Student: The target is a helix-turn-helix transcriptional regulator from Alcaligenaceae.

Target sequence: MNVTHTAAAGRAFTGRGPVDAIRPEGLYRWKEFADRIPYSRETWRQRVNAGTAPKPAQQTGACTAWRGQDLLDWLADPMGYKAPSPETA

Starting minibinder sequence: SLFGISEKVYKRLKKKFEELAEEAKKKTGKGPSEEEINRFINFLAFYAKNKEKLLKVLEDLKNDPKIGEFVKLAAELIKKNYDEIFSD

Predicted complex (target, then binder):
């Protein structure tokens, strides 16, 4: 559901829509890669919290962004991806 | 293209997936929306040039206990017709 139309219609801003390609060294916000993710934003959030999607590389204030390499790692094995977590072993 | 498949392949997938979505809706009362179909095609396009990888991703999705009939039908369709669907 794309309801982020909070700015007035026709009002200019950075215009960050889907990128052509995800590069390993890039940083990407949800709307820049969501068109190739088969989940809603809420489901993606749940998977991030569960460790089955990458944690954001940058999360300061209202700015959330993912590292391109982490996105590419997920795309390489989306159902098998596991984010690193602390171990007690 | 942006996702490694031509417009021709994209349209072919979309037509086939729309038919499967209707079939799934008839069988279970639930099927994907057009937007969900488009995202799914874009997702699968990432694997389109590697048949073995594409089929593995589809099989893994199919084994999710929450997966609906549409994904199961899509996996079988692609497995059976990969060359026809992904040819230019």
């Amino acid at each position: 559901m794309n309801v982020t139309h909070t700015a007035a219609a026709g009002r200019a801003f950075t215009g960050r829509g889907p990128v052509d390609a995800i590069r390993p060294e890039g940083l990407y916000r949800w709307k820049e890669f969501a068109d190739r993710i088969p989940y809603s934003r809420e489901t993606w959030r749940q998977r991030v919290n569960a460790g089955t999607a990458p944690k954001p590389a940058q999360q300061t204030g209202a700015c959330t962004a993912w590292r391109g390499q982490d996105l590419l790692d997920w795309l390489a094995d989306p159902m098998g991806y596991k984010a690193p977590s602390p171990e007690t072993a | 293209s942006l996702f490694g498949i031509s417009e021709k392949v994209y349209k072919r997938l979309k037509k086939k997936f729309e038919e499967l979505a209707e079939e799934a809706k008839k069988k279970t009362g639930k099927g994907p929306s057009e937007e969900e179909i488009n995202r799914f095609i874009n997702f699968l396009a990432f694997y389109a040039k590697n048949k073995e990888k594409l089929l593995k991703v589809l099989e893994d999705l199919k084994n999710d206990p929450k997966i609906g009939e549409f994904v199961k039908l899509a996996a079988e369709l692609i497995k059976k017709n990969y060359d026809e669907i992904f040819s230019d």

Tutor: All the structures and binding outcomes here are predicted, not measured.

Student: How would F43Q/K53Y change the binder's engagement with the target?

Tutor: It is predicted to weaken engagement greatly. In the starting design, our parent, Phe43 on helix 2 nestles against the target's Pro38, Trp74, Leu75 and Pro78, while Lys53 on helix 3 hydrogen-bonds to the backbone of target Ala76. The variant has no reliable docked position. Polar glutamine probably suits that nonpolar patch poorly, but either change could be responsible. We keep the parent.

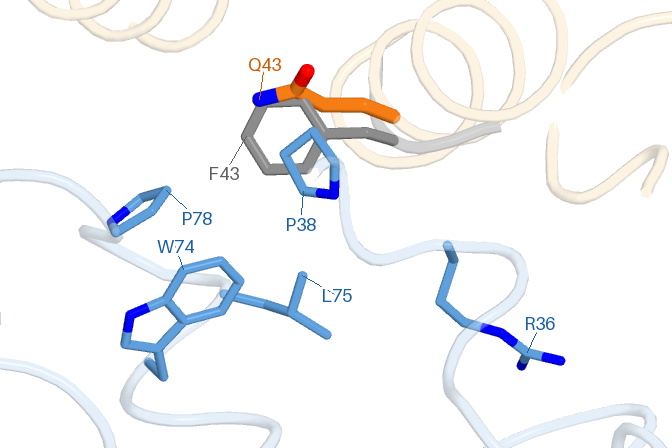
F43Q is overlaid on the parent's pose near target Pro38, Trp74, Leu75 and Pro78, with the old side chain gray, the new one orange and target residues blue. Here and below, any dashes link polar atoms that lie close in one sampled model; the discussion ignores those that don't recur across predictions.

Student: Good or bad for binding: L2F/Y47L?

Tutor: Very bad, by prediction. Binder Leu2 rests on target Asp20, whereas Phe2 finds no lasting partner. Binder Tyr47 touches target Leu75 and Pro78 and hydrogen-bonds to the Leu75 backbone, but Leu47 keeps only Pro78. The binder also shifts, taking its Phe43 off target Leu75 and its Val57 off target Pro78. This round cannot separate the two changes, and the pair is dropped.

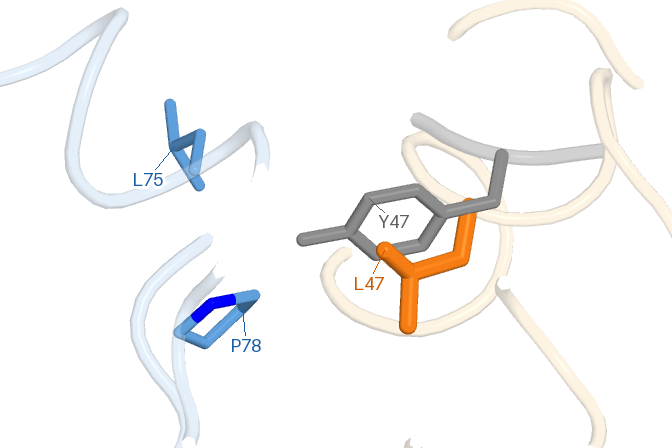
Y47L is shown beside target Leu75 and Pro78.

Student: Does R39L make this binder stickier to the target?

Tutor: No, it is modelled as less sticky, so the parent stays. Arg39 on binder helix 2 donates a hydrogen bond to the backbone of target Tyr39, which a leucine side chain cannot do. The pose moves, binder Asn42 loses target Asp35 and Arg36, and binder Phe43 loses target Trp74. The arginine seems to help hold its helix in position.

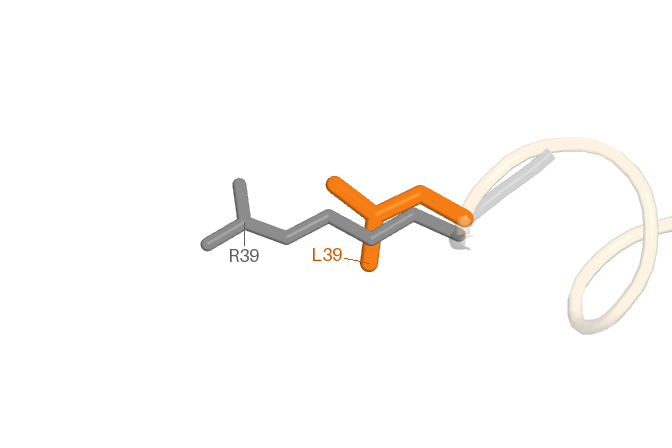
R39L is shown with the parent overlaid on the new pose and no target residue near enough to draw.

Student: What would F46E do to engagement?

Tutor: It is expected to weaken it. Binder Phe46 lies against target Leu72 and Leu75, and Glu46 reaches only Leu75. A likely cost is placing a charged group, which prefers water, against nonpolar side chains. The change is not kept.

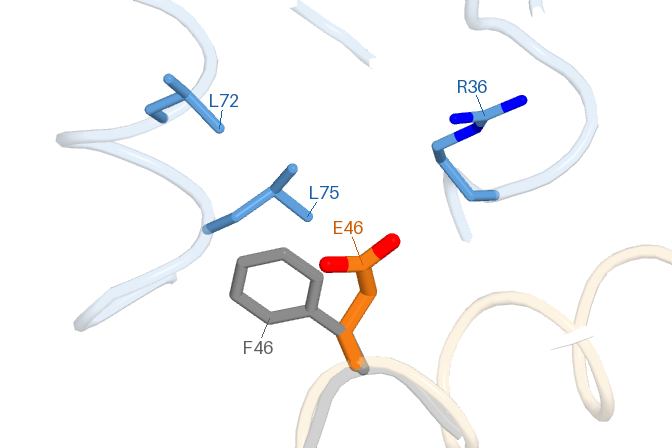
F46E is shown with target Arg36, Leu72 and Leu75.

Student: Is F3K/R39L good or bad for binding?

Tutor: Very bad in the prediction. The binder's Phe3 normally leans on target Asp35 and Arg36, and its Arg39 bonds to the target backbone. With both replaced, no convincing complex emerges. R39L alone does less harm, which suggests that lysine is a poor substitute for the ring at position 3. The parent stands.

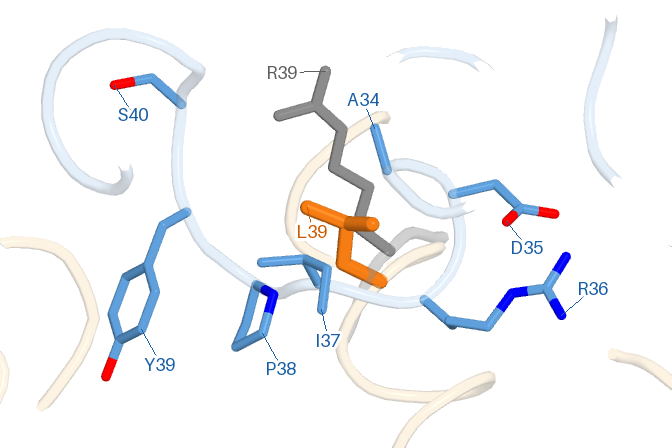
R39L is overlaid on the parent's pose beside the target stretch from Ala34 to Ser40.

Student: Would K53E make the binder stickier?

Tutor: No, far less sticky, as computed, and it is discarded. Glutamate cannot donate the hydrogen bond that binder Lys53 gives to the backbone of target Ala76, and the variant's placement becomes uncertain. The new negative charge may also be repelled by nearby target Asp77.

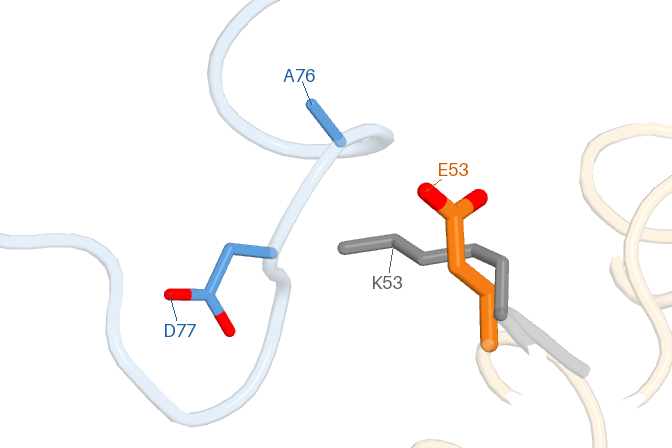
K53E is shown next to target Ala76 and Asp77.

Student: How would D60S affect engagement?

Tutor: Predicted engagement falls sharply. Asp60 on binder helix 3 touches target Met79 and sits near the like charge of target Asp77. Removing that repulsion sounds helpful, yet the serine variant has no dependable pose. The contacts do not readily explain so large a loss, and Asp60 stays.

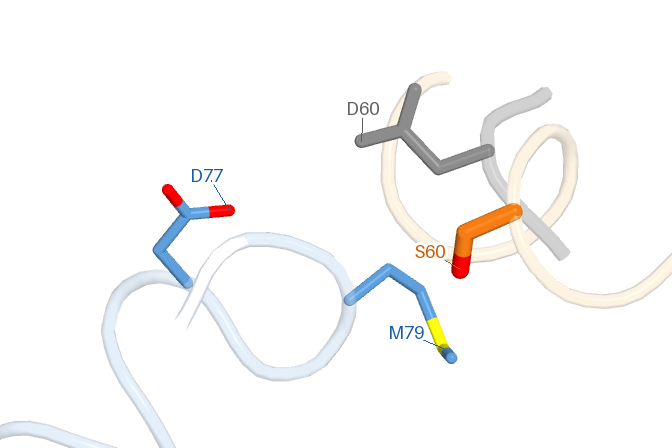
D60S is overlaid on the parent's pose near target Asp77 and Met79.

Student: Good or bad for binding: Y10F/D60N?

Tutor: Very bad, according to the prediction. Tyr10 on binder helix 1 has no persistent target contact, and asparagine keeps roughly the shape with which binder Asp60 meets target Met79. Even so, no clear binding arrangement remains. Together with D60S, this hints that the charge matters, although Y10F could contribute through the binder's own fold. Neither is carried forward.

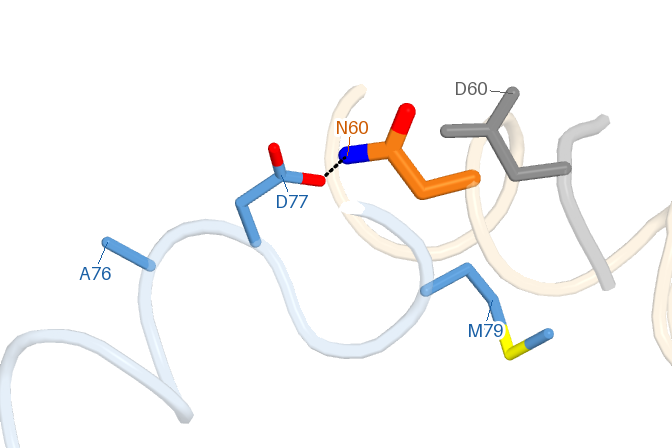
D60N is shown with target Ala76, Asp77 and Met79.

Student: Does N42Y/K53Y give a stickier binder?

Tutor: No, it is predicted to be much less sticky. Binder Asn42 touches target Arg36 and hydrogen-bonds to the backbone of target Asp35, while binder Lys53 bonds to target Ala76. With tyrosines at both positions, the binder cannot be placed with confidence. The bulky rings may be unable to reproduce those bonds, though their separate effects are unknown. The parent is unchanged.

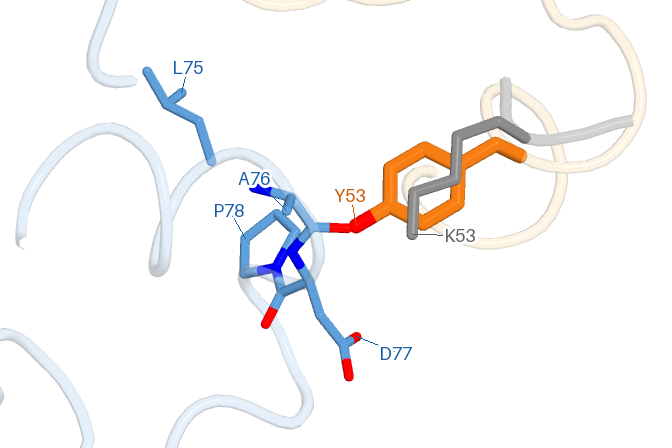
K53Y is overlaid on the parent's pose near target Leu75, Ala76, Asp77 and Pro78.

Student: How would Y47F/K53E change engagement?

Tutor: It greatly weakens modelled engagement and is set aside. The binder gives up the hydroxyl and the amine that can bond to the backbone of target Leu75 and Ala76, and no trustworthy pose results. K53E is already very damaging alone, so we learn little about Y47F.

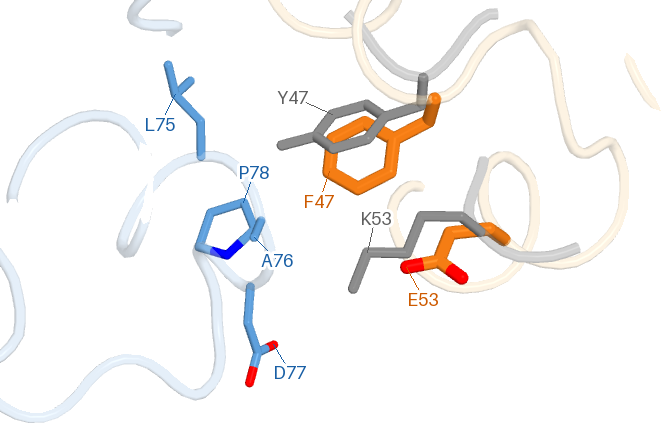
Y47F/K53E is shown beside target Leu75, Ala76, Asp77 and Pro78.

Student: Is F46Y good or bad for binding?

Tutor: Good, by prediction, and it becomes the new parent. The ring at binder position 46 keeps target Leu75 and trades Leu72 for Arg36. As the pose adjusts, binder Asp60 leaves target Asp77 and forms a salt bridge with target Arg47, while binder Leu61 gains target Pro38 and Tyr39. Tyrosine plausibly suits a spot between a leucine and an arginine because it offers a ring with a polar tip. Since F46E also loses target Leu72, its trouble more likely comes from the charge or the missing ring.

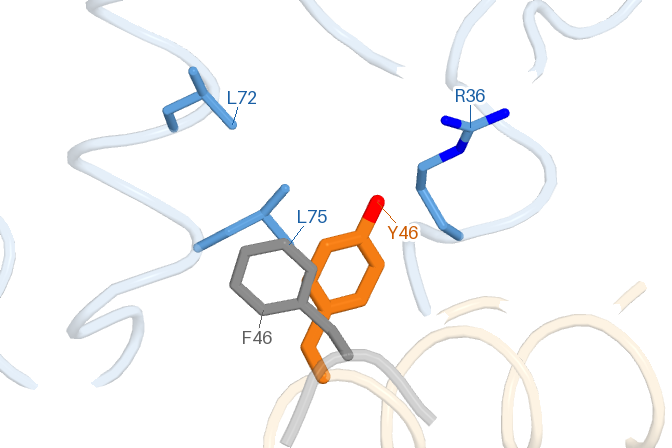
F46Y is shown with target Arg36, Leu72 and Leu75.

Student: Does adding D64S make that parent stickier?

Tutor: No, the computed result is far less sticky. Asp64, in a binder loop, makes no stable target contact, and Ser64 only grazes target Met79. Elsewhere, binder Tyr46 loses target Arg36, and binder Asp60 abandons its salt bridge to sit near target Asp77 again. New contacts from binder Phe43 to target Arg36 and binder Leu61 to target Met79 apparently do not compensate. Asp64 may support the interface indirectly, and we retain it.

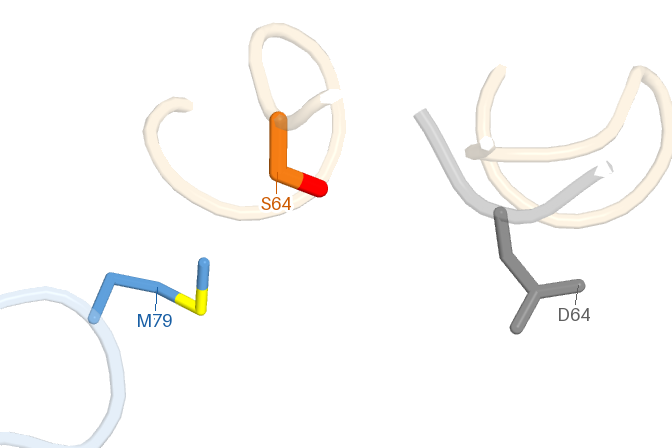
D64S is shown near target Met79, with the parent overlaid on the new pose.

Student: What would F40M/E76D do to engagement?

Tutor: It strengthens predicted engagement, so both changes join F46Y in the parent. Binder Phe40 has no consistent contact, but Met40 reaches target Pro38, and binder Arg39 gains a hydrogen bond to the backbone of target Ile37. Position 76 on binder helix 4 has no regular target partner before or after. Flexible methionine may fit against the proline better than a rigid ring does, but neither change is tested alone.

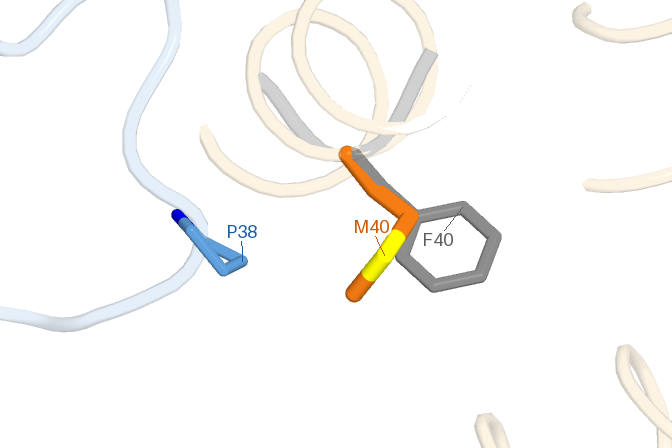
F40M is shown beside target Pro38.

Student: Good or bad for binding: Y47N/L61P?

Tutor: Very bad, as modelled, and the pair is dropped. Binder Asn47 merely brushes target Leu75, losing tyrosine's hydrogen bond and its contact with target Pro78. Binder Pro61 loses leucine's hold on target Pro38 and Tyr39, and the bond from binder Arg39 to target Ile37 goes too. Both changes remove nonpolar contact, and proline may also distort helix 3, so either could be at fault.

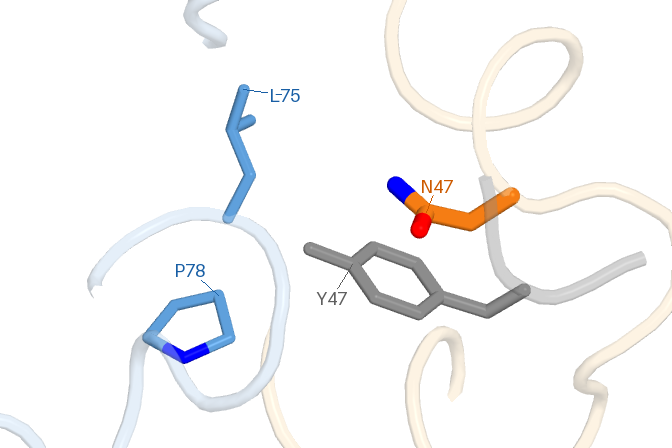
Y47N is shown with target Leu75 and Pro78.

Student: Is the binder stickier with F43R?

Tutor: No, it is expected to be far less sticky. Arginine replaces the ring seated among target Pro38, Trp74, Leu75 and Pro78, and the binder no longer finds a credible pose. Burying a charge there is probably costly. This single change supports what the glutamine variant could only suggest, that the patch prefers a nonpolar partner. Phe43 stays.

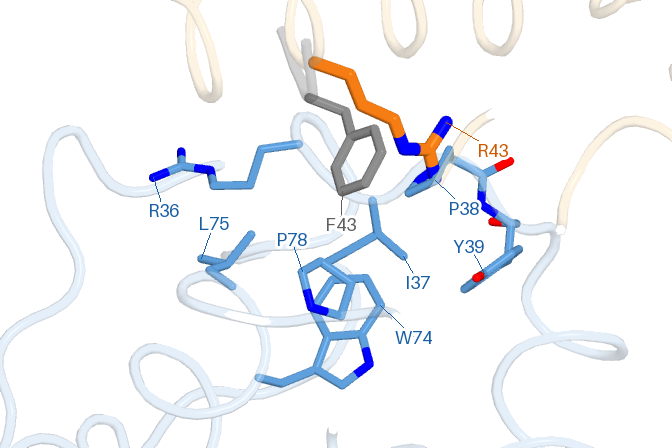
F43R is overlaid on the parent's pose among target residues including Pro38, Trp74, Leu75 and Pro78.

Student: How would Y47L on its own change the parent's engagement?

Tutor: It is predicted to strengthen engagement, and we keep it. Binder Leu47 gives up tyrosine's contacts with target Leu75, including the hydrogen bond, and settles against target Ala76 and Pro78. Binder Lys53 exchanges its bond to target Ala76 for a salt bridge with target Asp77, and binder Val57 gains target Met79. The smaller nonpolar side chain may let helix 3 fit more snugly. The same change fares badly alongside L2F, so either that companion or the earlier parent could account for the difference.

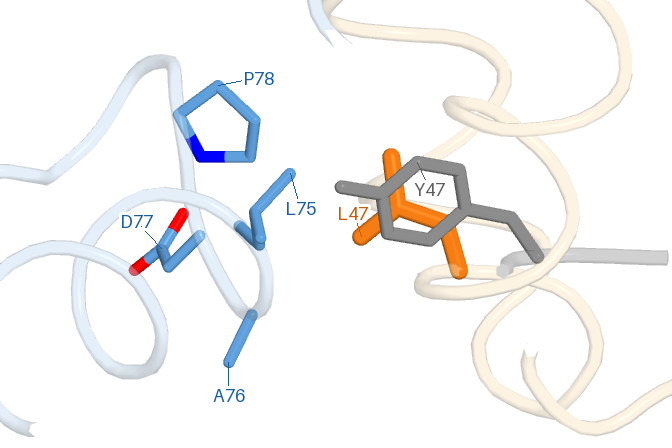
Y47L is shown beside target Leu75, Ala76, Asp77 and Pro78.

Student: Which design comes out best overall?

Tutor: The one carrying F40M/F46Y/Y47L/E76D. Its predicted binding is far better than the starting design's, and its interface is modelled with confidence.

Its sequence is: SLFGISEKVYKRLKKKFEELAEEAKKKTGKGPSEEEINRMINFLAYLAKNKEKLLKVLEDLKNDPKIGEFVKLAADLIKKNYDEIFSD

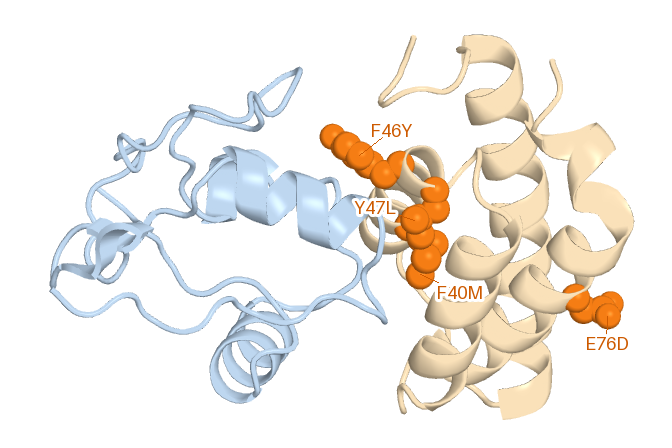
The whole final complex has the target in pale blue and the binder in pale orange, with the F40M/F46Y/Y47L/E76D side chains as orange spheres.

Student: So what does this target want from a binder?

Tutor: The predictions favor a nonpolar center, with binder Phe43 against target Pro38, Trp74, Leu75 and Pro78. Around it, the binder's aliphatic Met40, Leu47, Val57 and Leu61 cover those two prolines and their neighbors. Rings suit binder positions 3 and 46 beside target Arg36, to which Tyr46 also hydrogen-bonds in the final model.

At the edges, they favor hydrogen-bond donors for the target's loop backbone, with binder Arg39 bonding to Ile37 and binder Asn42 to Asp35, plus a positive Lys53 facing target Asp77. They also favor keeping the binder's Asp60 and Asp64, for less obvious reasons, since Asp60 ends up touching target Met79 without its earlier salt bridge.

They argue against charge in the center, as in F43R or F46E, an acid at binder position 53 and leucine at 39. Proline in helix 3 also looks risky, though it appears only in a pair, and Y47L shows that a change from a poorly performing pair can still improve predicted binding in another setting.